# Reading a nanobody interface on a Rokubacteria ubiquitin-like protein

The surface covered by this nanobody (VHH) consisted mostly of loops, with an exposed proline and leucine set among polar residues and a short, charged helix along one edge. It belongs to a ubiquitin-like domain-containing protein from a Candidatus Rokubacteria bacterium. All structures and changes in binding described here were computed, and none was measured.

Target sequence: METKHHVINIVVEVDGRNRHVRFETSPITGREIRERAGAPLTDDLTQLVHGKPSGGNIGLDDLVAIKDGDHFIALPTGTVS

Starting nanobody: QVQLQESGGGLVQAGGSLRLSCAASGRTFSINFMAWFRQTPGKEREFVAAILLSSGSTLYADSVKGRLTISRGNAKNTVSLQMNVLKPDDTAVYYCAAQDYYPYEYKFYWGQGTQVTVSS

Numbering runs sequentially along each chain and follows no antibody scheme. At the start, the binder's Phe33 (CDR1), Phe47 (framework), Leu52 and Leu59 (both CDR2) gathered around the target's Pro27 and Leu63. From CDR3, Gln99 and Tyr106 reached the target's helical Glu32 and Glu35, and Phe108 rested on its Thr25. Framework Glu44 touched the target's His6.

Each variant was built on the current lead, meaning the best design up to then, and compared with it. Replacements always refer to the binder.

## 1. N32Q + A50F + L59F

Predicted binding after N32Q + A50F + L59F was sharply reduced. No reliable pose emerged, so only the old contacts offered clues. The binder's Leu59 had lain across the target's Pro27, Leu63, Val64 and Ala65. Ala50 in CDR2 had grazed Pro27 and Leu63, and Asn32 in CDR1 had brushed Thr29. Two new phenyl rings may have overcrowded that patch.

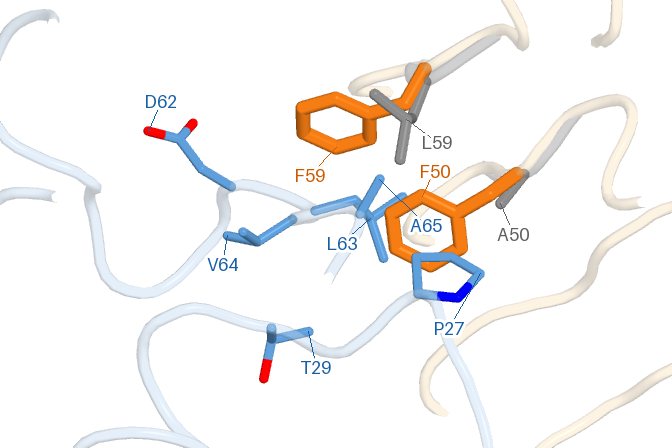
L59F and A50F overlaid on the earlier pose near target Pro27 and Leu63, with old side chains gray, new ones orange and target residues blue. Throughout, dashed lines are the polar contacts of just the one model drawn; a bond that most other predictions lack is treated as absent in the text.

## 2. F33L + L52Y + L59M

Next to the starting design, F33L + L52Y + L59M was predicted to bind far worse, and it could not be placed with confidence. All three original side chains had touched the target's Leu63. Phe33 lost its flat ring, Leu52 gave way to a bulkier one, and Leu59 became unbranched and flexible. The replacements kept much of the hydrophobic character, which suggests that shape mattered too.

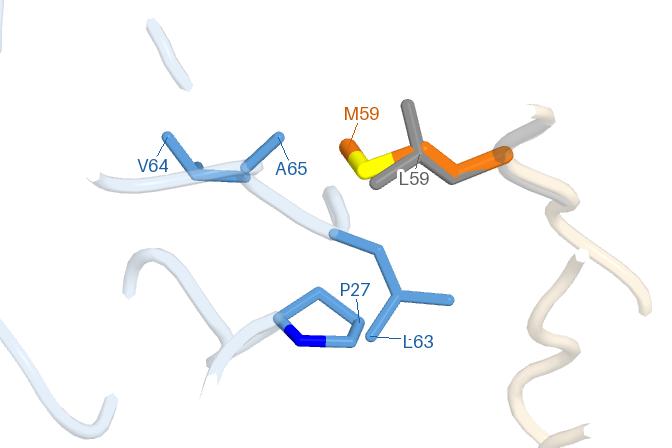
L59M superimposed on the earlier pose beside target Pro27, Leu63, Val64 and Ala65.

## 3. L52F + L59G + F108H

With L52F + L59G + F108H on the binder, predicted affinity fell steeply, and the pose became uncertain. Glycine removed the whole side chain that had spanned the target's Pro27 and Leu63 to Ala65. Phenylalanine added bulk where Leu52 had met Asp61 and Leu63, while histidine offered Thr25 a smaller, more polar ring. Any of these could have contributed.

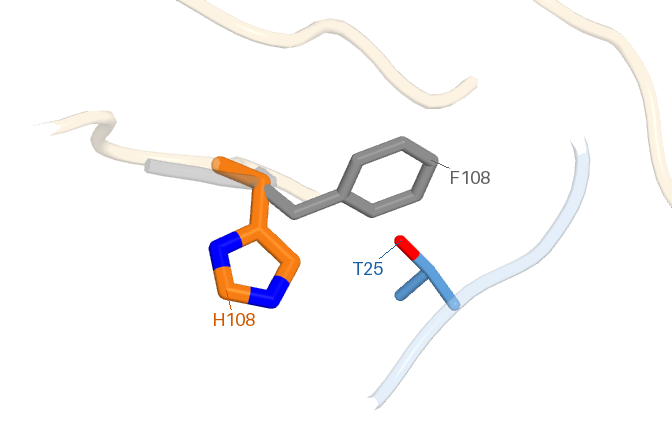
F108H placed on the earlier pose next to target Thr25.

## 4. N32L + L59F + Y106N

In silico, the affinity of N32L + L59F + Y106N declined greatly relative to the current lead. There was no dependable complex to inspect. The binder's Tyr106 had packed against the target's Glu32 and hydrogen-bonded to Glu35, and asparagine was probably too short to do both. The variant also repeated L59F and altered the marginal contact with Thr29, so the cause remained open.

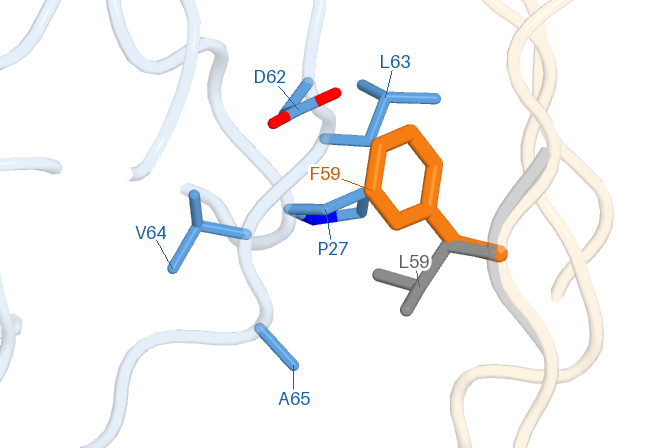
L59F laid onto the earlier pose, with target Pro27 and Asp62 to Ala65.

## 5. S57G + Y106F + F108H

S57G + Y106F + F108H came out as strongly unfavorable for modelled binding, with no trustworthy pose. Phenylalanine at 106 lacked the hydroxyl suited to bonding with the target's Glu35, and histidine again changed the ring on Thr25. Ser57 in CDR2 had only skimmed the target's Asp61 to Leu63, although glycine could have loosened the binder's loop.

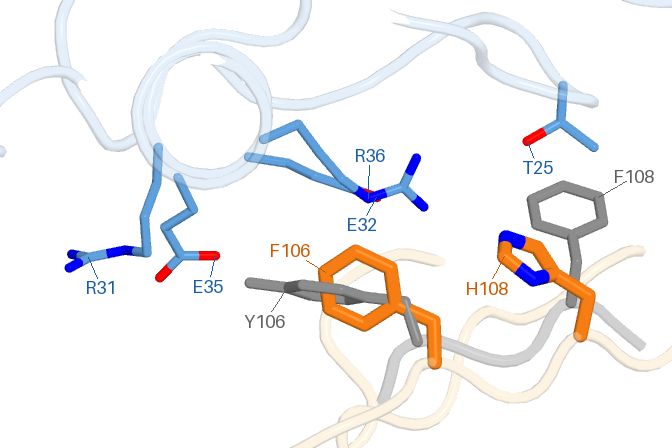
Y106F and F108H overlaid on the earlier pose near target Thr25, Glu32 and Glu35.

## 6. F29D + L52N + F108Y

With F29D + L52N + F108Y, the binder was predicted to hold the target more avidly. Leu52 had packed against the target's Asp61 and Leu63, whereas Asn52 hydrogen-bonded to the backbone of Asp61. Tyr108 kept the ring contact with Thr25 and added a hydrogen bond to the backbone of Pro27. Elsewhere, the binder's Phe33 gained packing on Ile28, and Tyr106 on Glu35.

Loops often leave backbone groups free for a partner, and the new amide and hydroxyl plausibly took advantage of that. Position 29 in CDR1 made no steady target contact before or after. No single replacement could take the credit, and all three were carried forward in the new lead.

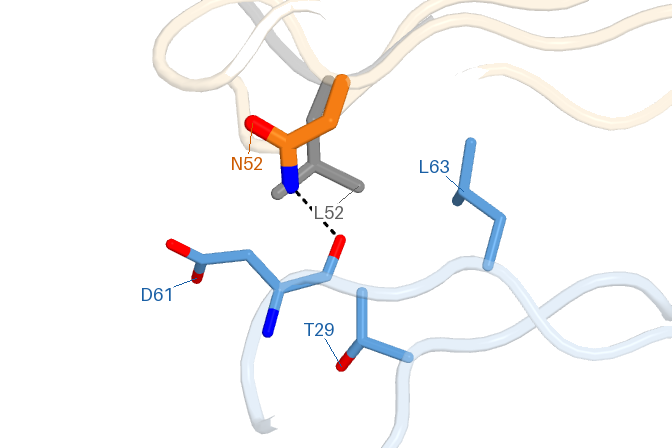
L52N with target Thr29, Asp61 and Leu63.

## 7. N52K + S57M + Y108F

Computed binding after N52K + S57M + Y108F dropped heavily, and no convincing pose was found. The replacements at 52 and 108 removed the groups that had just bonded to the target's backbone, while methionine added bulk at a glancing contact. Lysine might seem a natural partner for the target's Asp61, but Asn52 had bonded to that residue's backbone, where reach and geometry probably counted for more than charge.

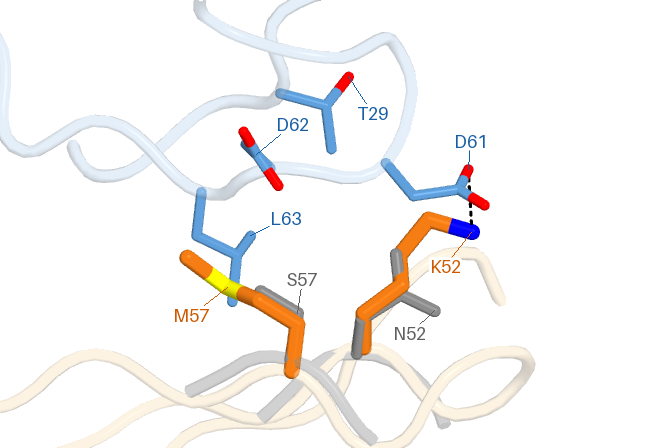
N52K and S57M near target Thr29, Asp61, Asp62 and Leu63.

## 8. F33L + S57N + Y106F

Compared with the current lead, F33L + S57N + Y106F bound far worse in the prediction. The binder's Phe33 had covered the target's Pro27, Ile28, Thr29 and Leu63, but Leu33 kept only Leu63. Phe106 packed on Glu32 and Arg36 and lost the hydrogen bond to Glu35.

There were gains as well. Asn57 hydrogen-bonded to the target's Asp62, Ala50 packed on Pro27, and the binder's Tyr101 touched Arg31 and bonded to Glu35. These apparently could not make up for the losses, a reminder that new hydrogen bonds need not mean a better design.

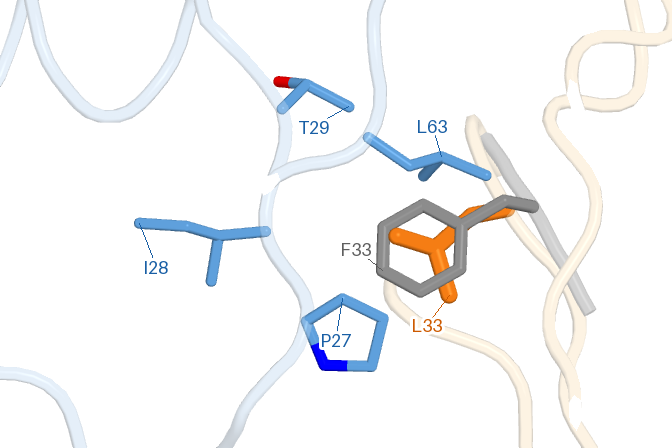
F33L beside target Pro27, Ile28, Thr29 and Leu63.

## 9. N32I + Y104G + K107T

When the binder carried N32I + Y104G + K107T, its predicted affinity rose. Asn32 had no steady contact in the lead, and Ile32 only brushed the target's Thr29. Positions 104 and 107 in CDR3 had no stable contact either before or after. Farther away, framework Glu44 gained a hydrogen bond to the target's His6.

These contacts explained little of the gain, though a change in how CDR3 folded was one possibility. This variant became the current lead, with all three replacements retained.

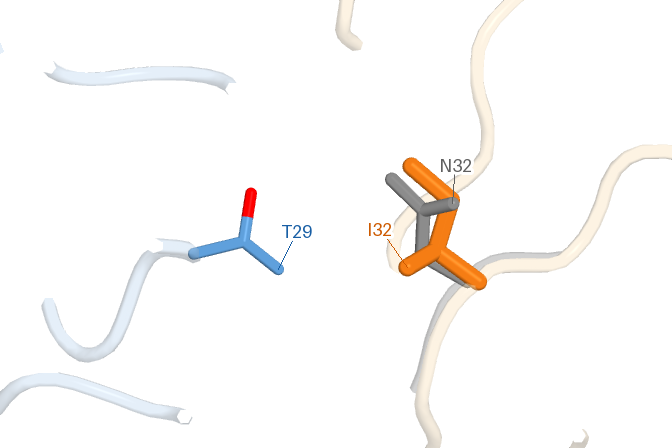
N32I next to target Thr29.

## 10. F33I + I51V + N52T

In silico, F33I + I51V + N52T fell far below the current lead in affinity. Ile33 held on to the target's Thr29 and Leu63 but lost Pro27 and Ile28. Thr52 packed on Leu63 instead of bonding to the Asp61 backbone. Val51 in CDR2 grazed Leu63 much as Ile51 had, and framework Trp110 lost its contact with Thr25. As in variant 8, an aliphatic residue at 33 covered less than the ring had, which likely contributed.

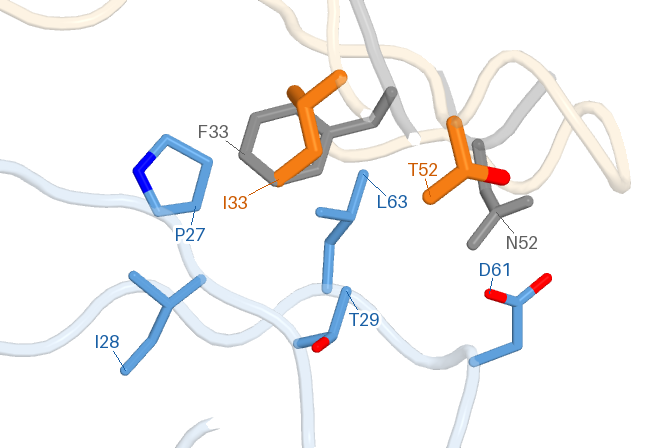
F33I and N52T with target Pro27, Ile28, Thr29, Asp61 and Leu63.

## 11. T58Y + Y106R + Y108R

T58Y + Y106R + Y108R was computed to be highly unfavorable, leaving the binding mode unresolved. Arginine could in principle pair with the target's glutamates. However, the binder's Tyr106 and Tyr108 had each combined ring packing with a hydrogen bond, which flexible charged chains may have failed to reproduce. Tyrosine also added a large ring at CDR2 position 58, previously in faint contact with the target's Leu63.

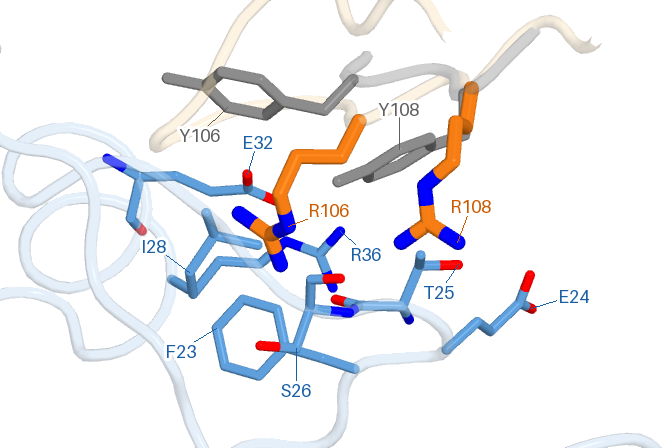
Y106R and Y108R superimposed on the earlier pose near target Thr25, Glu32 and Arg36.

## 12. F33W + Q99L + Y106T

With F33W + Q99L + Y106T, the binder was expected to grip the target much less avidly. Its placement was too uncertain to read new contacts. Leucine could not replace the hydrogen bond from the binder's Gln99 to the target's Glu32, and threonine lacked the reach of Tyr106 toward Glu35. Tryptophan may also have been too large for the site that Phe33 occupied.

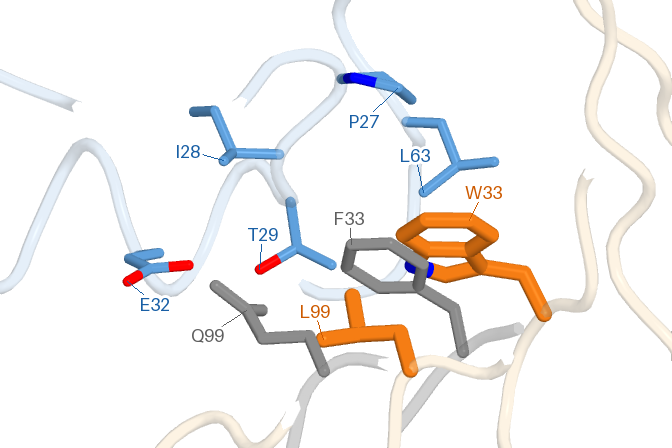
F33W and Q99L near target Pro27, Glu32 and Leu63.

## 13. S55T + Q99Y + Y108F

Modelled binding after S55T + Q99Y + Y108F was greatly weakened, and no pose was credible. Phe108 gave up the hydroxyl for bonding to the target's Pro27 backbone. Tyr99 could still donate a hydrogen bond, but from a longer, stiffer side chain that may have missed Glu32. Threonine added a methyl group where the binder's Ser55, in CDR2, had sat against the target's Asp61.

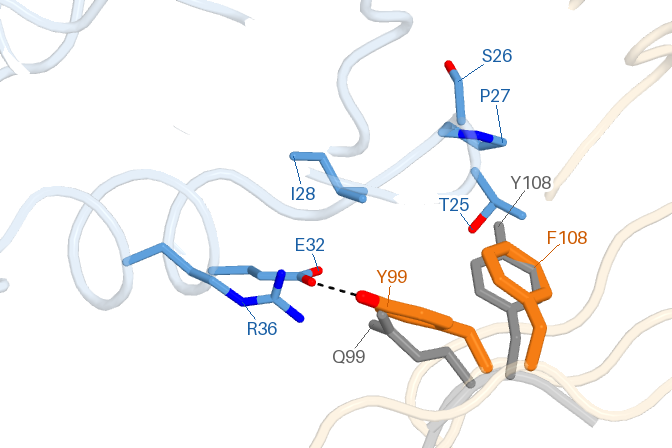
Q99Y and Y108F with target Thr25, Pro27 and Glu32.

## 14. F33Y + S55D + Y108L

Set against the current lead, F33Y + S55D + Y108L was a far poorer predicted binder, without a well-defined pose. Asp55 brought a negative charge to a position beside the target's Asp61, inviting repulsion. Leu108 lost both the ring and the hydroxyl used at Thr25 and Pro27. Tyr33 added a polar tip to a largely nonpolar contact, though its own effect could not be separated.

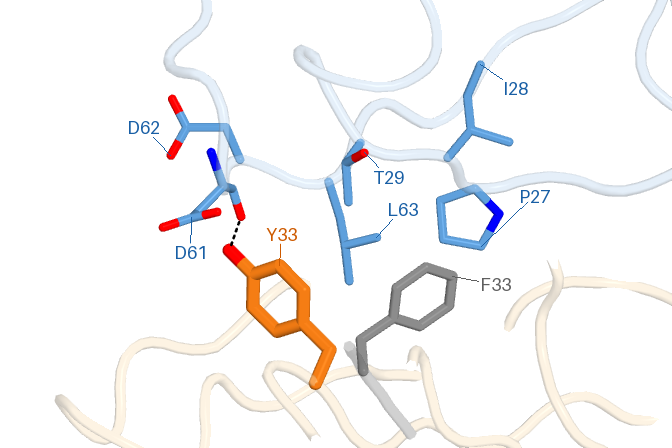
F33Y among target Pro27 to Thr29 and Asp61 to Leu63.

## 15. F33S + S55G + Y106F

Once F33S + S55G + Y106F was introduced, computed affinity fell a long way, and the complex could not be modelled reliably. Serine was too small to stand in for the ring between the target's Pro27 and Leu63. Glycine removed the side chain next to Asp61, and Phe106 again lacked a donor for Glu35. Several contacts were probably weakened at once.

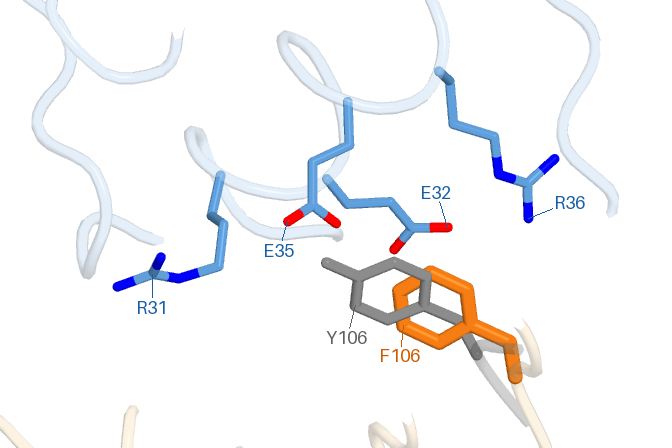
Y106F laid onto the earlier pose beside target Arg31, Glu32, Glu35 and Arg36.

## 16. I32W + I51L + L59T

In silico, I32W + I51L + L59T lost a great deal of affinity relative to the current lead, and its position on the target was unclear. The binder's Ile32 and Ile51 had only light contacts, with the target's Thr29 and Leu63 respectively. The shorter, more polar Thr59 probably covered less of Pro27 and Leu63 to Ala65, although the bulk of Trp32 could also have interfered.

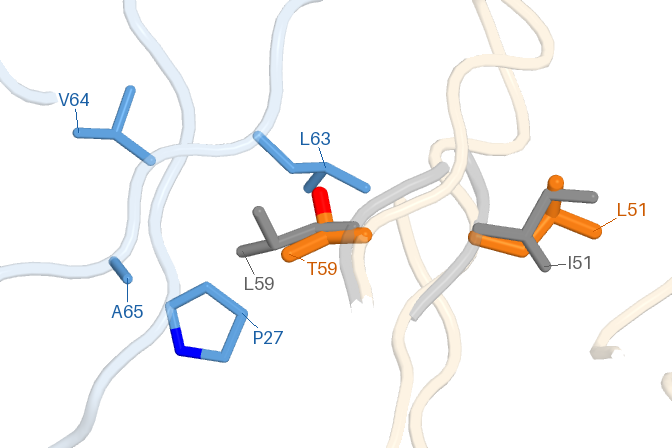
L59T and I51L overlaid on the earlier pose near target Pro27, Leu63, Val64 and Ala65.

## 17. S55A + Y101R + Y106D

The prediction for S55A + Y101R + Y106D was strongly unfavorable and gave no secure pose. Asp106 replaced a ring and a hydrogen-bond donor with a negative charge near the target's Glu32 and Glu35, a likely source of repulsion. Ala55 lost the hydroxyl beside Asp61. Any attraction from Arg101, at a CDR3 position that had just grazed Glu35, was evidently not enough.

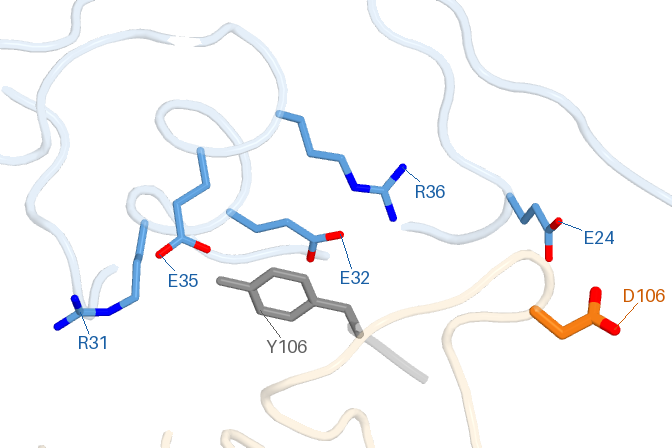
Y106D placed on the earlier pose near target Glu32, Glu35 and Arg36.

## The resulting design

The best design was variant 9, which carried F29D + N32I + L52N + Y104G + K107T + F108Y. It was predicted to bind far better than the start, with moderate confidence in the modelled interface.

Final nanobody: QVQLQESGGGLVQAGGSLRLSCAASGRTDSIIFMAWFRQTPGKEREFVAAINLSSGSTLYADSVKGRLTISRGNAKNTVSLQMNVLKPDDTAVYYCAAQDYYPGEYTYYWGQGTQVTVSS

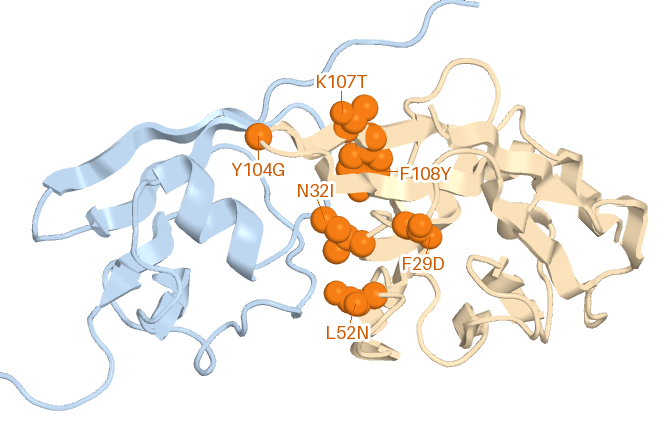
The whole final complex, with the target pale blue, the binder pale orange and side chains that differ from the start as orange spheres.

## What this target wants from a binder

The predictions favored a closely fitted hydrophobic center on the target's Pro27 and Leu63, built from the binder's Phe33 and Leu59, with Phe47 also on Pro27. Every variant that altered 33 or 59 fared much worse, whether the side chain grew or shrank. Since replacements always came in groups, these preferences are inferences.

Around that center, the predictions favored neutral hydrogen-bonding side chains. The binder's Asn52 and Tyr108 reached the target's backbone at Asp61 and Pro27, while Gln99 and Tyr106 served Glu32 and Glu35. A small Ser55 fitted against Asp61. From the framework, Trp110 packed on the target's Thr25, and Glu44 formed a salt bridge with Lys4 and a hydrogen bond with His6.

The models argued against crowding or hollowing out the center, stripping the hydroxyls from Tyr106 and Tyr108, and placing acidic residues at 55 or 106 beside the target's own acids. Variants that put lysine or arginine near those acids did poorly too, so the predictions favored fit and well-placed hydrogen bonds over simply adding opposite charge.